# Substitutions in a nanobody modelled against a Roseobacteraceae peptide-binding protein

The target was a peptide-binding protein from Roseobacteraceae.

Target sequence: MRLLAILLCLWTLPVWATQEAWPALHDVSGVAAHDVLNIRQAPSASAPIIGSFEPDAQNIEVIRPDDHHGWGLINTGEGGGWVSLRFLTRQPGQWAGAMPPVAHCGGTEPFWFFEVTGETLSYDAMAGGARDYRITQSGPAQGRRDSFHMIAEGPQGAAIAALTARACSDGMSDRAYGLAVDLLLHGNDGWQHQTGCCSLSR

Starting nanobody (VHH), numbered sequentially along the chain: QVQLQESGGGLVQPGGSLRLSCAASGFTVATASLSWVRQAPGEGREWVSSIIAKDGVIYYADSVKGRFTIARDNVKNTLYLLMDSLKSDDTAVYYCARLEVPAFRISWGQGTQVTVSS

In silico complex, binder last:
Amino acid sequence: MRLLAILLCLWTLPVWATQEAWPALHDVSGVAAHDVLNIRQAPSASAPIIGSFEPDAQNIEVIRPDDHHGWGLINTGEGGGWVSLRFLTRQPGQWAGAMPPVAHCGGTEPFWFFEVTGETLSYDAMAGGARDYRITQSGPAQGRRDSFHMIAEGPQGAAIAALTARACSDGMSDRAYGLAVDLLLHGNDGWQHQTGCCSLSR
Amino acid sequence: QVQLQESGGGLVQPGGSLRLSCAASGFTVATASLSWVRQAPGEGREWVSSIIAKDGVIYYADSVKGRFTIARDNVKNTLYLLMDSLKSDDTAVYYCARLEVPAFRISWGQGTQVTVSS
Repeated sequence: MRLLAILLCLWTLPVWATQEAWPALHDVSGVAAHDVLNIRQAPSASAPIIGSFEPDAQNIEVIRPDDHHGWGLINTGEGGGWVSLRFLTRQPGQWAGAMPPVAHCGGTEPFWFFEVTGETLSYDAMAGGARDYRITQSGPAQGRRDSFHMIAEGPQGAAIAALTARACSDGMSDRAYGLAVDLLLHGNDGWQHQTGCCSLSR
Repeated sequence: QVQLQESGGGLVQPGGSLRLSCAASGFTVATASLSWVRQAPGEGREWVSSIIAKDGVIYYADSVKGRFTIARDNVKNTLYLLMDSLKSDDTAVYYCARLEVPAFRISWGQGTQVTVSS
């Protein structure tokens, strides 16, 4: 009886399911080479087609699913569109609580952005000057699946980005974003706080 | 290839006026988010004015409100900054900038010098 209880406990550990996270990068899958994956104006097969992906398209950022999880919201040009999730495969490592593969963050009050390339956070803005930082720590907030941080250091001090999985708007377009950011920068007058949106696609 | 080329800077007396031009290529001025930014010697960049692509809304820094006007000429594909009531504090290199929506990347011009002599 004691040995059976130990074996049952060991069998329950390795299968604790990964929950889907949004936004996440996906690749097109299950679309024939002579066909395309249609982008639709609404999350319905009867909605007008507004664009398409090639059968081998990669690194498609899905912002969020529709209510029934059949369709994914993506950006096309200056606005959003919908694709059937049946024809997208989520890239590895993009589950709830996992650090998302952030590529860019930026905001408009003031106008600022940073890009992430490897361990480098390259910041610029319309006010101030360009600065490079080295990311020294990143990951999820303790006990959370929707909150993350990046801590980066450079010659002028630290850059700290706190990210939250939630709807975000850039104020300049009809594009949808699924990550909001609070950026804290050490500057000449102490700490500055800027806000914006992030995307995973390059 | 996005390119921005500023012109129209020069030496002007306090209270004078200038018009800066930013000739654009590789994109359409009419549908872009565009800004003027200035930098005085030994200082960081200072944002001056923006016009936003989505709704055409115009913003000014408090330091220039009522004196400066941002405008577009869609036929010439050119952005303007009309500067009136110039002060010595307006002395700077003035840059035209385009904010690219997907990644928030900024494309800069080479700048034009404005000098307001006291």

All structures and changes in binding were computational predictions, and none was tested experimentally.

## 1. I106->F

Binder I106, in CDR3, lay against target F113, A125 and M126 and was replaced with phenylalanine. Predicted affinity was essentially unchanged, so the starting design remained the incumbent. The ring kept those contacts and also reached target F111, W112 and D124. Isoleucine apparently already supplied what this largely hydrophobic patch required.

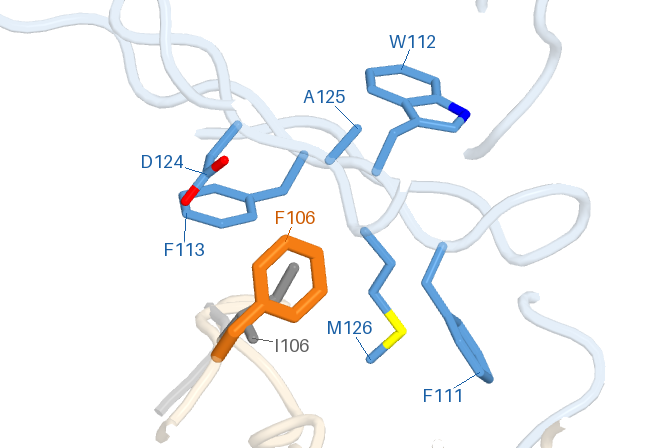
I106->F beside target F111, F113, A125 and M126, with the old side chain in gray, the new one in orange and target residues in blue. Only one of the repeated predictions is pictured each time, with dashes for its possible hydrogen bonds; only those that persist from model to model count as bonds in the text.

## 2. A103->Q

Glutamine was substituted for CDR3 residue A103, which contacted target H104. The calculation showed no clear preference, and alanine was retained. Q103 met the same histidine and found no additional partner, suggesting that its length and polar amide had little to offer here.

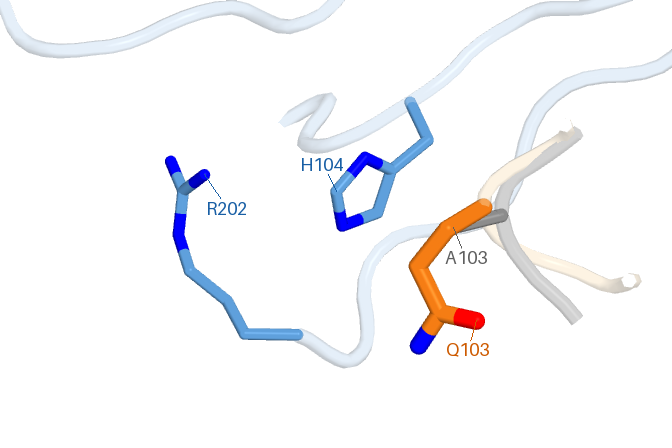
A103->Q with target H104 and R202.

## 3. V57->A

Binder V57, a CDR2 residue without a persistent target contact, was shortened to alanine. The substitution was predicted to be neutral and was not carried forward. A57 likewise stayed clear of the target, although binder K54 gained a contact with target G171. The result was consistent with a position outside the interface.

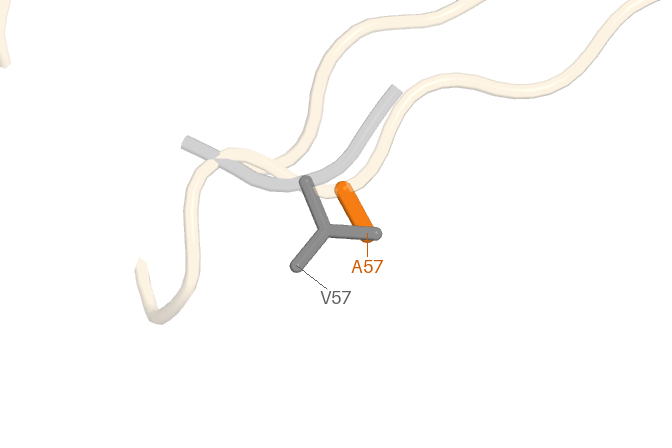
V57->A, with no target residue near enough to be drawn.

## 4. F104->A

The CDR3 residue F104 rested against target G106, F113, D170, M172 and Y177. Replacing it with alanine was predicted to impair binding, and the incumbent was kept. A104 touched only target H104, and binder R45 lost its contact with target A127. Removing the ring probably left aromatic and methionine surfaces exposed that a methyl group could not cover.

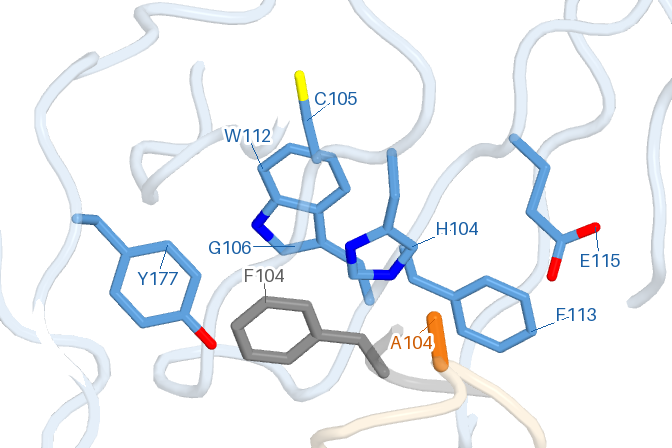
F104->A with target residues including H104, G106, F113 and Y177.

## 5. F104->Y

The same binder phenylalanine was changed to tyrosine, adding a hydroxyl to the ring that lay among target F113, M172 and Y177. Predicted affinity stayed about level, and F104 was retained. Y104 contacted only target G106 and F113. Elsewhere, binder S33, W47 and A97 gained contacts with target F111, P110 and M126, respectively, while binder R45 parted from target A127 and binder S50 from target F111. These gains and losses may have offset one another.

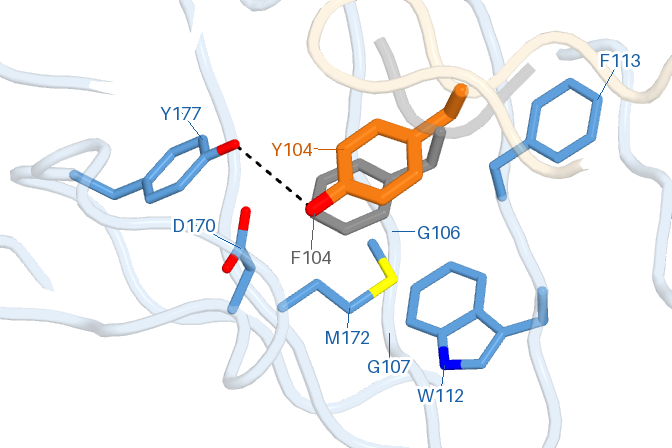
F104->Y with target residues including G106, F113, D170, M172 and Y177.

## 6. S33->L

Binder S33, in CDR1, only grazed target M172 and was replaced with leucine. This variant was disfavored by the calculation and was set aside. The complex could not be modelled reliably, so no contacts were available to explain the result. One possibility was that the branched, nonpolar side chain fitted poorly where serine had been.

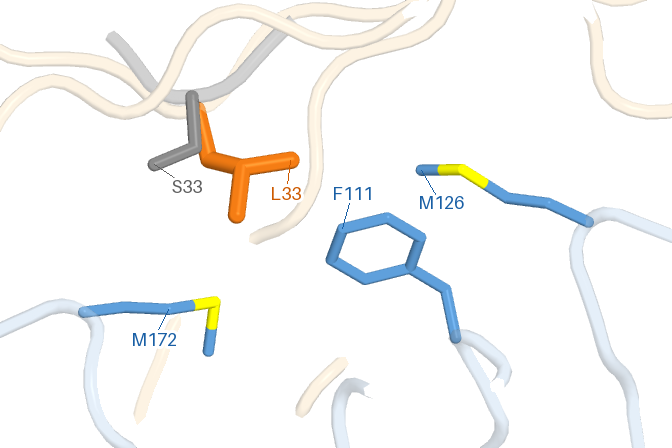
S33->L with target F111, M126 and M172.

## 7. S35->D

Aspartate was introduced at CDR1 residue S35, which lay against target M126. The substitution was predicted to diminish binding, leaving the starting design as the incumbent. The variant's placement on the target was too uncertain to assign contacts. On chemical grounds, burying a carboxylate beside methionine without a compensating charge would probably be costly.

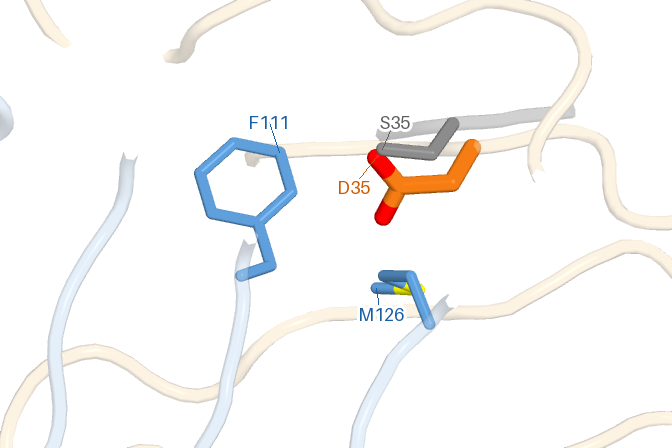
S35->D with target F111 and M126.

## 8. P102->A

Binder P102, in CDR3, made only marginal contact with target R175, Y177 and S199. With alanine in its place, predicted affinity increased, and the variant became the incumbent.

A102 settled against target R175. Binder W47, L99 and I106 gained contacts with target P110, M126 and F111, respectively, whereas binder S50 and I52 lost target F111 and binder F104 lost target D170. Proline restricts backbone geometry, so its removal may have allowed CDR3 to sit more comfortably on the target.

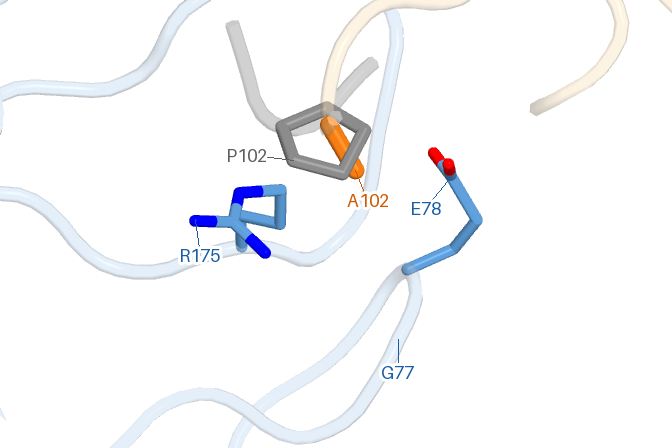
P102->A with target G77, E78 and R175.

## 9. F104->Y

In the incumbent carrying A102, binder F104 contacted target H104, C105 and F113. Substituting tyrosine in this background was predicted to boost binding greatly, and the variant was adopted as the incumbent.

Y104 remained against target H104 and F113 and formed a hydrogen bond with target S199. That bond had been absent in variant 5, where the same substitution was neutral alongside P102. Alanine at binder position 102 probably let the loop present the ring with its hydroxyl within reach of the serine.

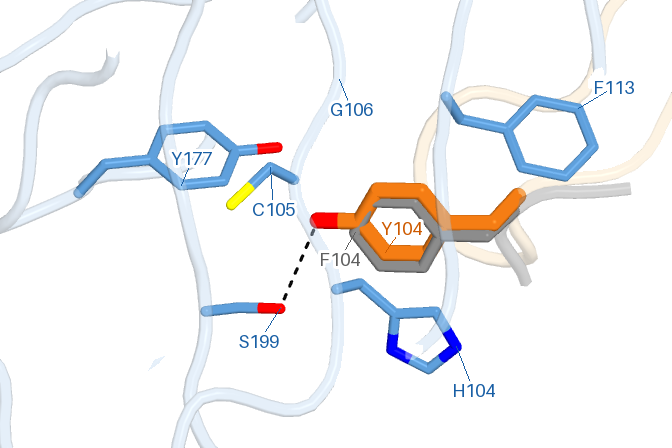
F104->Y with target residues including H104, C105, F113 and S199.

## 10. R105->K

CDR3 residue R105, which only brushed target F111 and F113 in the incumbent, was exchanged for lysine. No appreciable change in binding was predicted, and arginine stayed. K105 made the same glancing contacts. The salt bridge between R105 and target E115 in the starting model was already absent, which may explain why either positive side chain served.

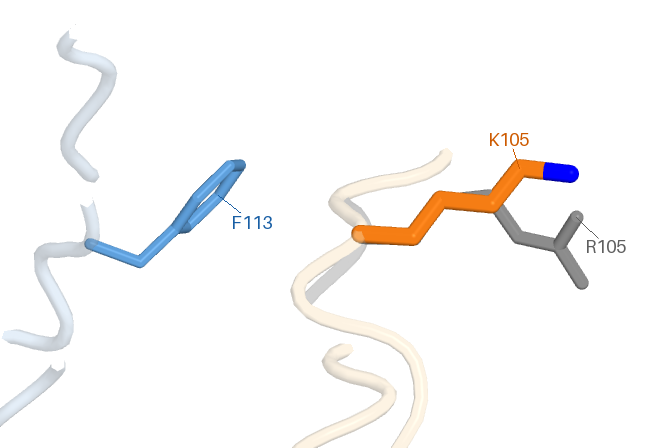
R105->K with target F113.

## 11. K54->S

Serine replaced CDR2 residue K54, which lay along target M172 and S173, hydrogen-bonded to the S173 backbone and formed a salt bridge with target D174. Predicted affinity decreased, so lysine was kept. S54 made only a hydrogen bond to the backbone of target M172, while binder R45 gained a contact with target M126. The short, neutral side chain probably could not replace lysine's combination of reach, packing and charge along this acidic loop.

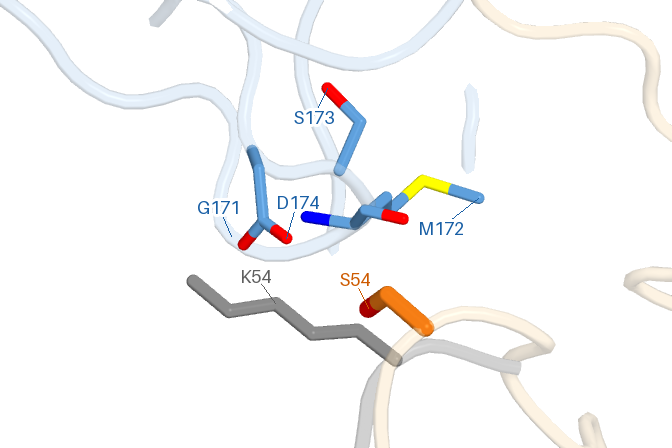
K54->S with target G171, M172, S173 and D174.

## 12. S35->F

Binder S35, by now only lightly in contact with target M126, was changed to phenylalanine. The calculation disfavored the variant, and it was dropped. F35 lay against target F111 and M126, and the backbone of binder A102 gained a hydrogen bond to target E78. However, binder L99 lost target M126 and binder I106 lost target A125. The bulky ring may have made its own contacts at the expense of the fit of CDR3.

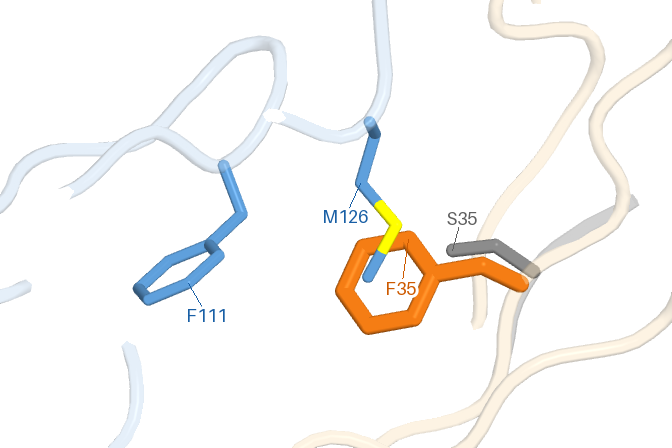
S35->F with target F111 and M126.

## 13. S33->N

Asparagine was placed at CDR1 position 33, where serine still made slight contact with target M172. The substitution was predicted to improve binding and was carried into a new incumbent.

N33 itself only skimmed M172, so its direct contacts did not explain the gain. Binder S35 closed against target M126 and binder S50 formed a hydrogen bond with target E109, while binder L99 lost its M126 contact. The benefit may therefore have been indirect. The similarly sized leucine had been disfavored, albeit in an earlier background, suggesting that polarity or shape mattered more than bulk.

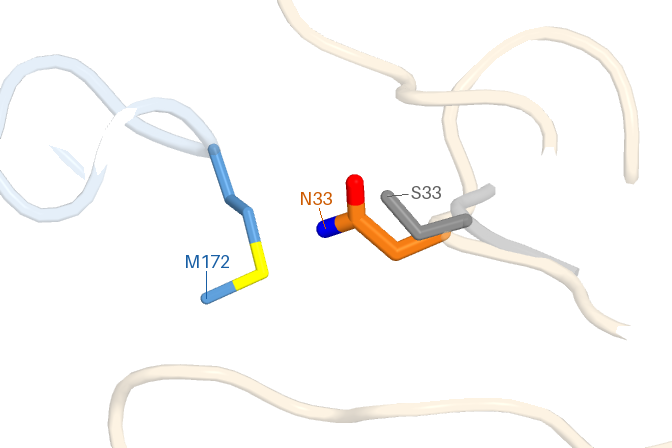
S33->N with target M172.

## 14. Y104->F

Binder Y104, which contacted target H104 and F113 and hydrogen-bonded to target S199, was returned to phenylalanine. Predicted affinity decreased sharply, and tyrosine was retained. The ring still met H104 and F113, but the bond to S199 was gone, and binder S50 and Y59 both lost their interactions with target E109. Because only the hydroxyl had been removed, this result supported the inference from variant 9 that it helped anchor CDR3.

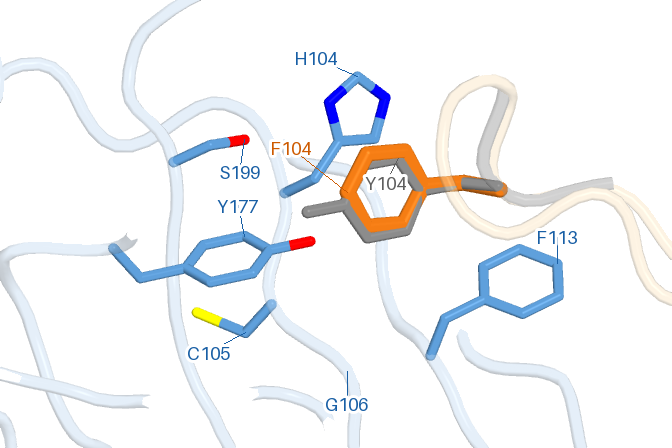
Y104->F with target residues including H104, F113, Y177 and S199.

## 15. L99->A

CDR3 residue L99, in contact with target F111 and M172, was trimmed to alanine. This variant was favored by the calculation and became the incumbent. A99 kept the F111 contact and gave up M172, against which binder N33 now rested. The leucine may have crowded this region, with the smaller residue allowing CDR1 to approach the methionine.

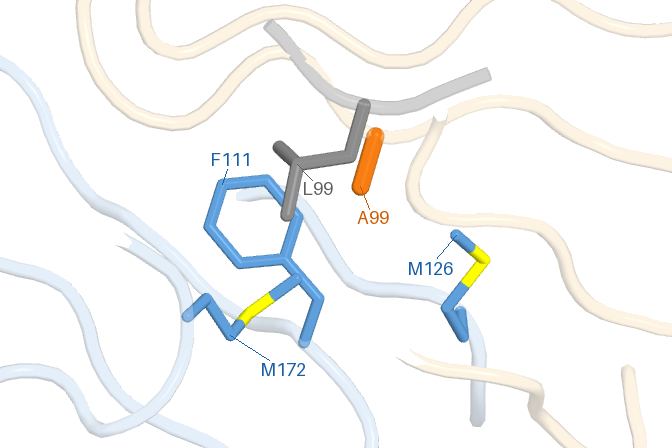
L99->A with target F111, M126 and M172.

## 16. S50->A

Binder S50, in CDR2, hydrogen-bonded to target E109 and was replaced with alanine. Predicted binding was about the same, and the incumbent stood. A50 retained only a faint contact with E109, and the salt bridge between binder K54 and target D174 also disappeared. Neither interaction therefore seemed essential, suggesting that the penalty in variant 11 involved more than the loss of the salt bridge.

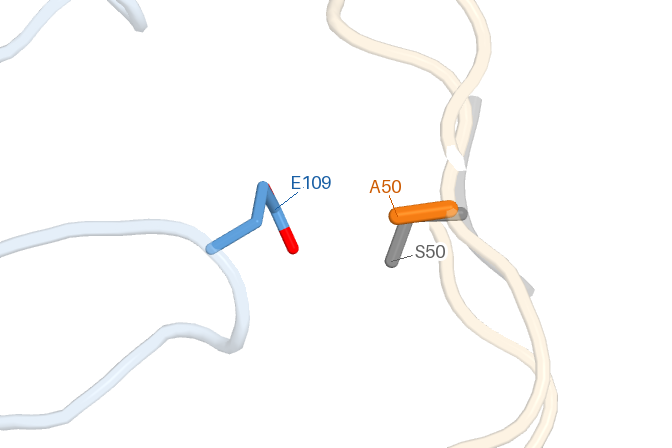
S50->A with target E109.

## Final design

Variant 15 was the best design overall. It carried S33->N, L99->A, P102->A and F104->Y, its interface was modelled with confidence, and its predicted binding was far better than that of the starting nanobody.

Final sequence: QVQLQESGGGLVQPGGSLRLSCAASGFTVATANLSWVRQAPGEGREWVSSIIAKDGVIYYADSVKGRFTIARDNVKNTLYLLMDSLKSDDTAVYYCARAEVAAYRISWGQGTQVTVSS

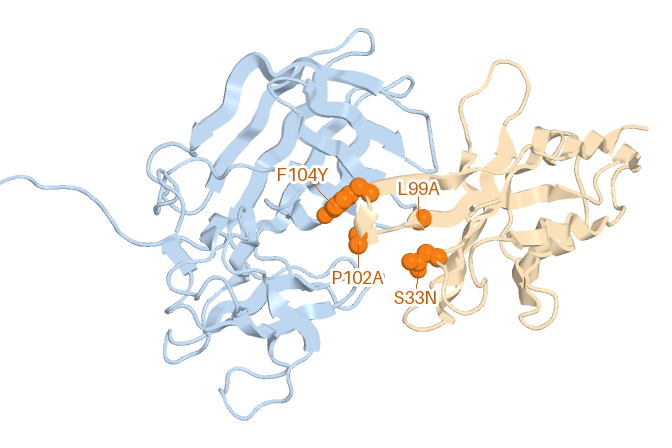
The final complex, with the target in pale blue, the binder in pale orange and side chains that differ from the start as orange spheres.

## What the predictions favored against this target

The strongest preference was for tyrosine at binder position 104, with its ring against target H104 and F113 and its hydroxyl bonded to target S199. This advantage appeared with alanine, but not proline, at binder position 102. The predictions also favored lysine over serine at binder position 54, reaching along target M172 to D174, and a small alanine at 99 together with a polar asparagine at 33, facing target F111 and M172.

Binder position 106 covered the hydrophobic patch around target F113 and M126 and accepted either isoleucine or phenylalanine. Binder S35, V37, A97 and W108 also surrounded target M126, while framework R45 formed a salt bridge with target D124 and hydrogen bonds to the neighboring backbone. Of that group only S35 was varied, so the roles of the others rested on modelled contacts alone. Binder positions 50, 57, 103 and 105 were indifferent to the substitutions tried.

The predictions argued against aspartate or phenylalanine at binder position 35, leucine at 33, and loss of the ring or hydroxyl at 104. Added bulk or a wider set of contacts did not in itself raise predicted affinity. The calculation favored compact side chains at binder positions 35, 99 and 102, with a tyrosine placed to use both its ring and its hydroxyl.